Swapping side chains on a nanobody against a Sphingomonadales lipoprotein

An isoleucine on a strand of the target, a Sphingomonadales lipoprotein, offers a greasy knob to the starting nanobody's phenylalanine, leucine and tryptophan. All structures here are computed, and each effect on binding is judged from those models rather than measured.

Target: MRPWILGSGLCLAPLLLAGCSGTHEPPRLTEKQTSELERALAGKVPGEKTSCVNRESQSNLTAISNSVLLYRVSRRLVYRNDLIGSCSGLSRGDTLIIRTWGSQYCRGDQITSADLMTGMVTGNCALGDFTPYRAPSK

Starting nanobody: QLQLVESGGGLVQAGGSLRLSCTASGSVPLMGWFRQGPGKEREFVAVIIVSNGATYYVDSVKGRFTISRDNAKNTLYLQMNSLKSEDTAVYYCAASAGKRNTLDYWGKGTRVTVSS

Numbering runs sequentially along each chain, not by an antibody scheme. The isoleucine is target I97, met by binder F34, L103 and W106. The backbone of binder N101 and L103 pairs with that strand at L96 and I98, while binder V47 and Y56 lie against a target loop carrying L116 and M117. Each mutant is made from, and compared with, the best design so far, called the template.

The first mutant swaps T to V at position 102 and L to I at position 103. The threonine rests on target L96 and I98, and the leucine on T95 and I97. The modelled interface improves greatly, and both swaps enter the template. V102 now meets target L61 and L96, I103 keeps the leucine's packing and backbone bonds, and binder K99 reaches target T62. Greasy, beta-branched side chains probably suit this strand pairing, though neither swap can be credited alone.

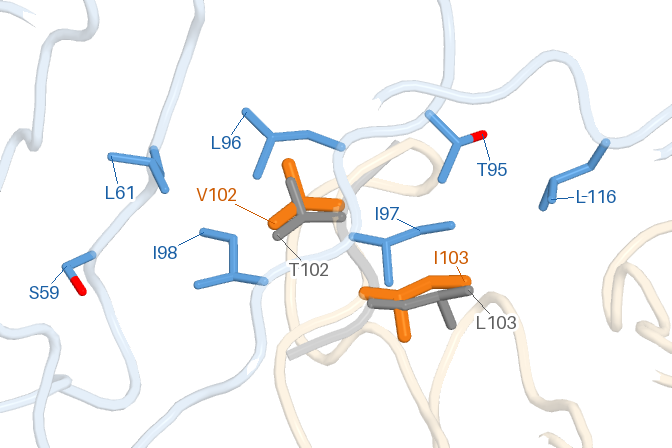
T to V at position 102 and L to I at position 103, with old side chains gray, new ones orange, and target residues, including L61 and T95 to I98, blue. These views use one predicted model apiece and draw its polar contacts as dashes; a bond that most other predictions lack is treated as absent in the text.

Next comes D to N at position 104. The aspartate makes hydrogen bonds involving backbone with target R55 and T100, and both bonds to and leans on target Y105. This mutant ranks lower. Asparagine keeps the bonds to R55 and Y105 but loses T100 and the tyrosine packing, and binder K99 leaves target T62. The carboxylate may fit this polar cluster better than an amide.

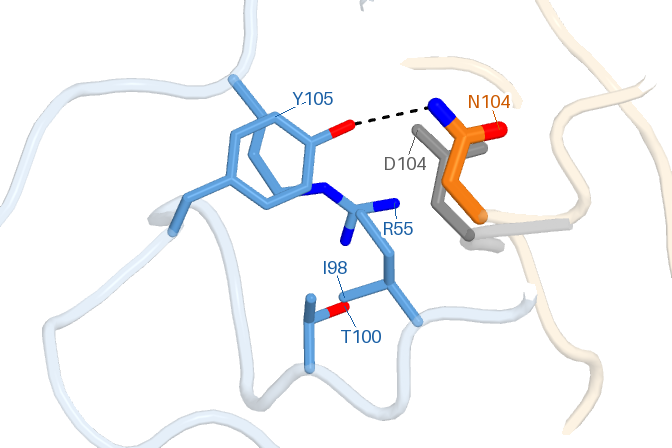
D to N at position 104, with target R55, T100 and Y105.

L to K at position 30 is paired with Y to H at position 56. The leucine grazes target L116, and the tyrosine covers L116 and M117. The modelled interface deteriorates. K30 finds no lasting partner, while H56 keeps the tyrosine's neighbours. Binder R100 and N101 gain contacts elsewhere as K99 loses its own. More polar side chains may be poor company for this greasy loop.

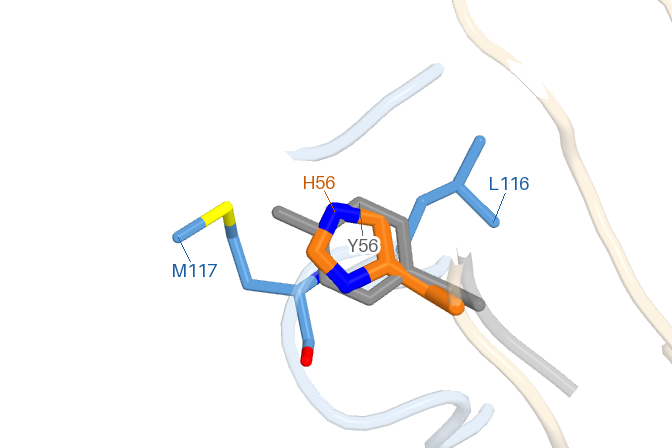
Y to H at position 56, beside target L116 and M117.

Another mutant combines N to S at position 101 with V to M at position 102. The asparagine bonds backbone to backbone with target L96, and the valine touches L61 and L96. The pair is predicted to be very harmful. No reliable binding arrangement emerges, so new contacts cannot be read. One or both swaps may unsettle the strand pairing.

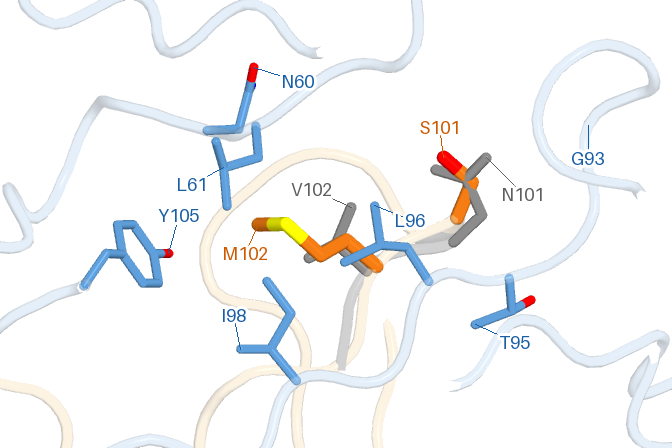
N to S at position 101 and V to M at position 102, near target L61, G93 and L96.

The swap K to S at position 99 shortens a side chain lying against target T62. The ranking hardly moves, and the template stays. Serine only brushes target L61, suggesting that the lysine's contact contributes little.

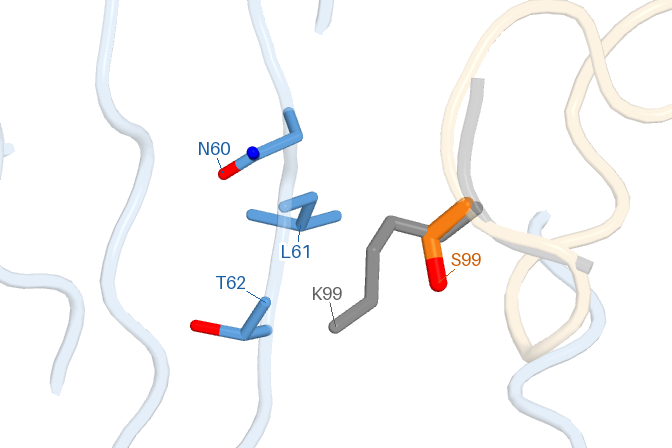
K to S at position 99, with target N60, L61 and T62.

I to M at position 103 comes with D to G at position 104. The isoleucine sits on target T95 and I97, and the aspartate engages target R55, T100 and Y105. The mutant ranks far lower, with no trustworthy placement on the target. Losing both a branched side chain and the carboxylate plausibly leaves this segment too flexible.

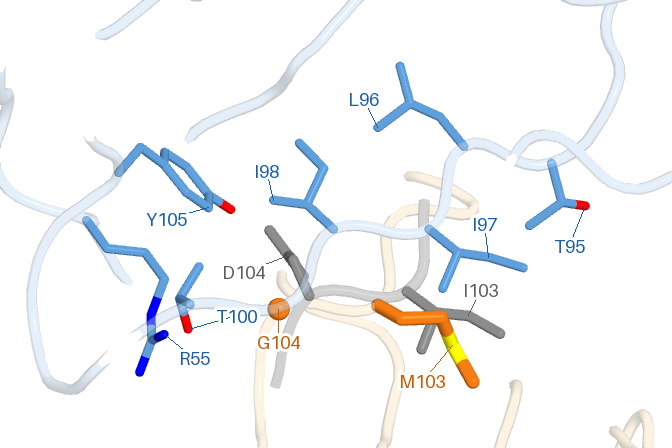
I to M at position 103 and D to G at position 104, among target R55, T95, I97 and Y105.

The next pair is V to K at position 47 and D to Q at position 104. The valine contacts target L116, while the aspartate holds its polar cluster. Here the modelled interface deteriorates sharply. K47 has no stable contact, and Q104 keeps target R55 but trades T100 and Y105 for N60 and L61. Binder Y56 also loses target L116, and binder Y105 loses target R55. A charge beside the greasy loop and an overlong residue at 104 could both contribute.

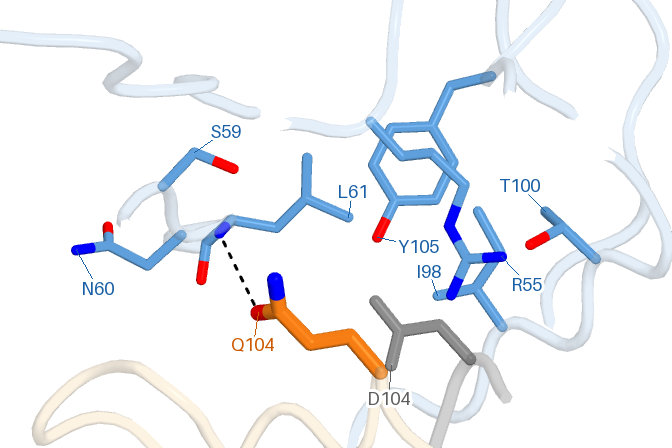
D to Q at position 104, with target R55, N60, L61, T100 and Y105.

Y to D at position 56 replaces the ring lying on target L116 and M117 with a short acid. The prediction is of severe harm, and the complex cannot be modelled with confidence. A carboxylate would probably be costly to bury against these hydrophobic residues.

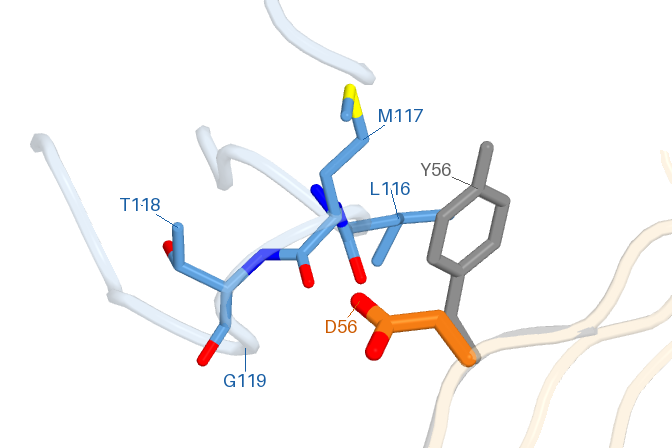
Y to D at position 56, laid onto the template's pose near target L116 and M117.

With N to L at position 101, the swap falls on a residue whose backbone bonds to target L96. This ranks far below the template. The bond survives, binder R42 gains packing on target R99, and binder K99 loses target T62. These small shifts do not explain so large a drop.

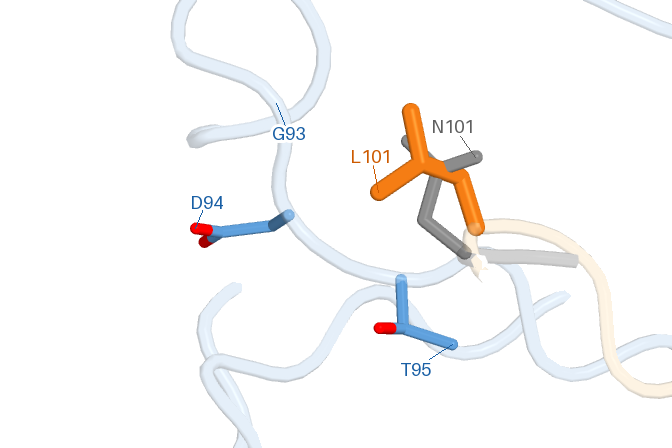
N to L at position 101, near target G93, D94 and T95.

Y to W at position 56 enlarges the ring that meets target L116 and M117. The modelled interface becomes much worse. Tryptophan touches the same residues, so the contacts offer no explanation, though its size or the missing hydroxyl may matter.

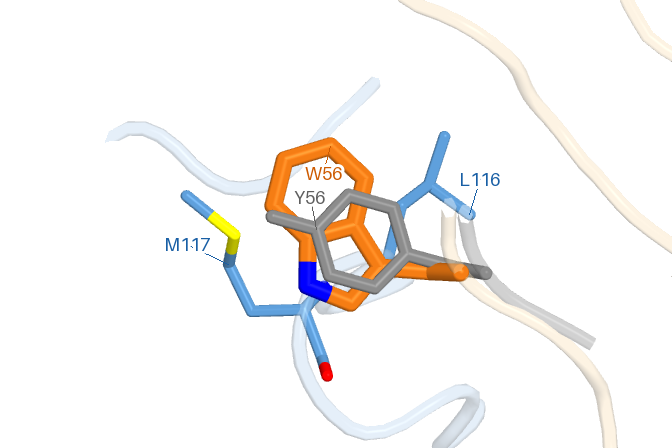
Y to W at position 56, against target L116 and M117.

K to Y at position 99 is joined by Y to W at position 105. The old binder residues rest on target T62 and R55, respectively. Together the swaps are predicted to be harmful. Y99 skims target N60 and W105 stays on R55, but binder Y56 loses target L116 and binder I103 loses target I97. The bigger side chains may nudge the nanobody out of its seat.

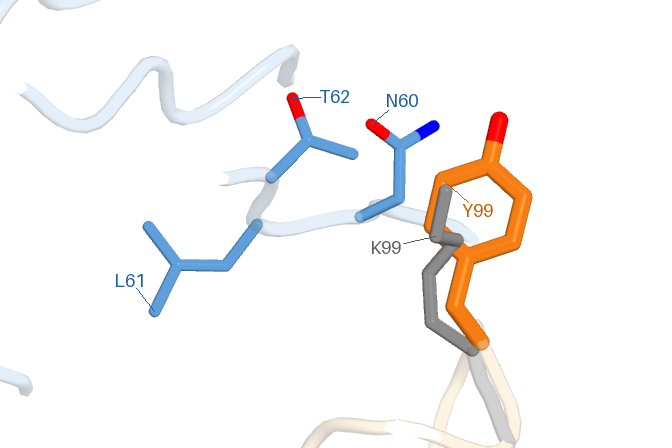
K to Y at position 99, beside target N60, L61 and T62.

K to T at position 99 again replaces the lysine that touches target T62. It is predicted to be harmless, with no gain to carry forward. Threonine settles on target N60, while binder Y56 slips off target L116. Position 99 appears to accept small polar residues.

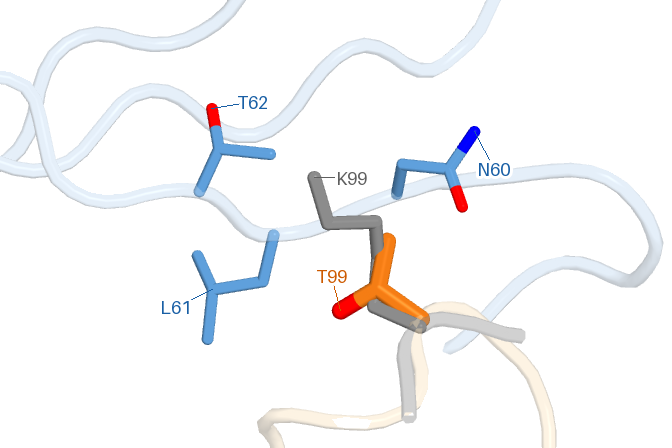
K to T at position 99, near target N60, L61 and T62.

K to N at position 99 accompanies D to N at position 104, altering the partners of target T62 and of the R55, T100 and Y105 cluster. The result ranks lower. N99 bonds to the backbone of target L61, and N104 again gives up T100 and the tyrosine packing. Since the swap at 104 also ranks lower alone, it is the likelier cause.

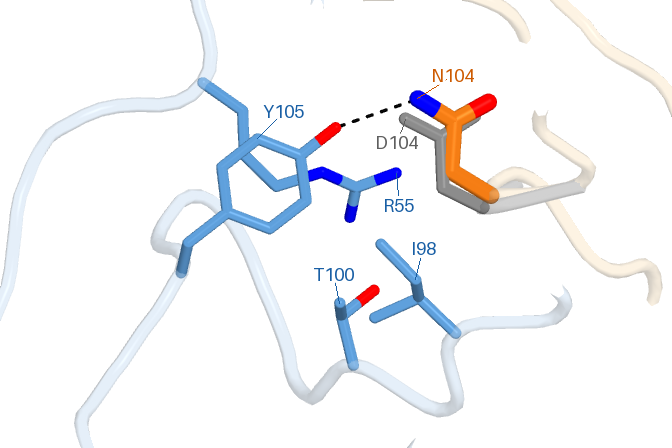
D to N at position 104, among target R55, I98, T100 and Y105.

K to S at position 99 returns alongside R to Q at position 100. The lysine meets target T62, whereas the arginine has no consistent partner. The modelled interface is about as good as before, and the template is kept. S99 and Q100 make only glancing contact with target L61 and T95, respectively, so both positions seem peripheral.

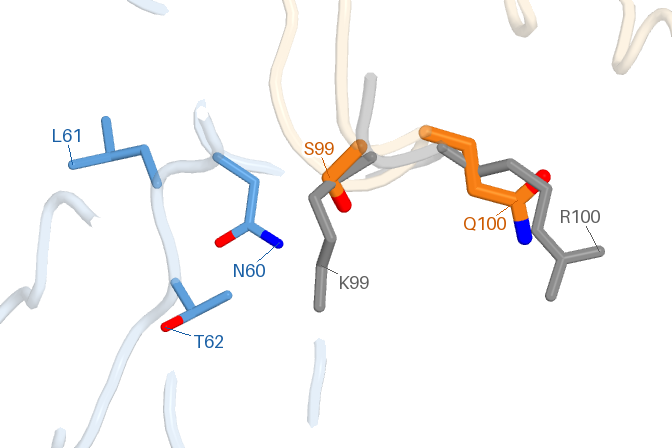
K to S at position 99 and R to Q at position 100, with target N60, L61 and T62.

I to Y at position 49 changes a residue with no regular contact on the target. The mutant ranks higher and becomes the template. Tyrosine lightly touches target T95 and L116, and binder Q1 gains contact with target S103. The longer side chain may fill space between strand and loop, although such faint contacts explain the gain only in part.

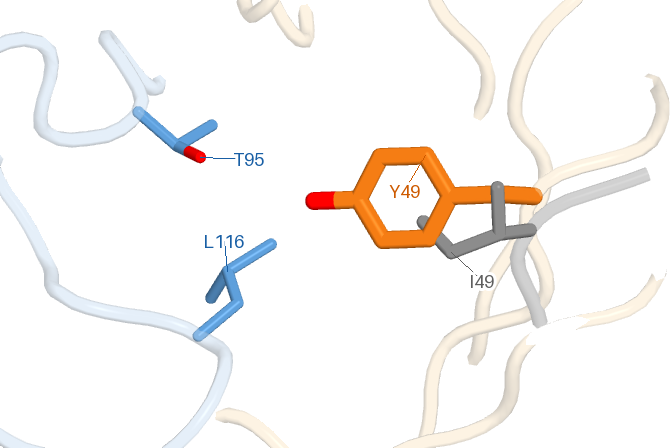
I to Y at position 49, near target T95 and L116.

The best design overall thus carries Y49, V102 and I103. It ranks far above the start, and its interface is predicted with confidence.

Final nanobody: QLQLVESGGGLVQAGGSLRLSCTASGSVPLMGWFRQGPGKEREFVAVIYVSNGATYYVDSVKGRFTISRDNAKNTLYLQMNSLKSEDTAVYYCAASAGKRNVIDYWGKGTRVTVSS

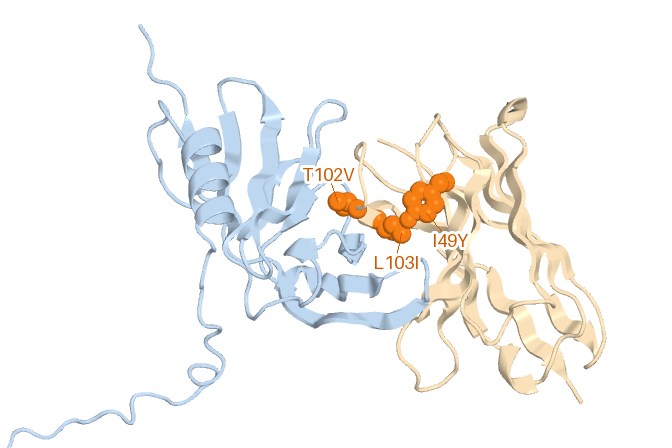
The whole final complex, with the target pale blue, the binder pale orange, and side chains that differ from the start as orange spheres.

The predictions favor a binder that pairs its backbone with target L96 and I98, using asparagine at 101 and the branched, hydrophobic valine and isoleucine at 102 and 103. Binder F34 and W106, never varied, complete the packing around target I97. Aspartate is preferred at 104, facing target R55, T100 and Y105. Near target L116 and M117, the models favor tyrosine at 49 and 56, with valine retained at 47. Binder position 99 tolerates serine or threonine, and 100 accepts glutamine alongside that serine.

The models argue against leucine at 101, asparagine at 104, and aspartate or tryptophan at 56. Less certainly, because these appear only in pairs of swaps, they also disfavor methionine in the paired strand, glycine or glutamine at 104, added bulk at 99 and 105, and lysine or histidine beside the target's greasy loop.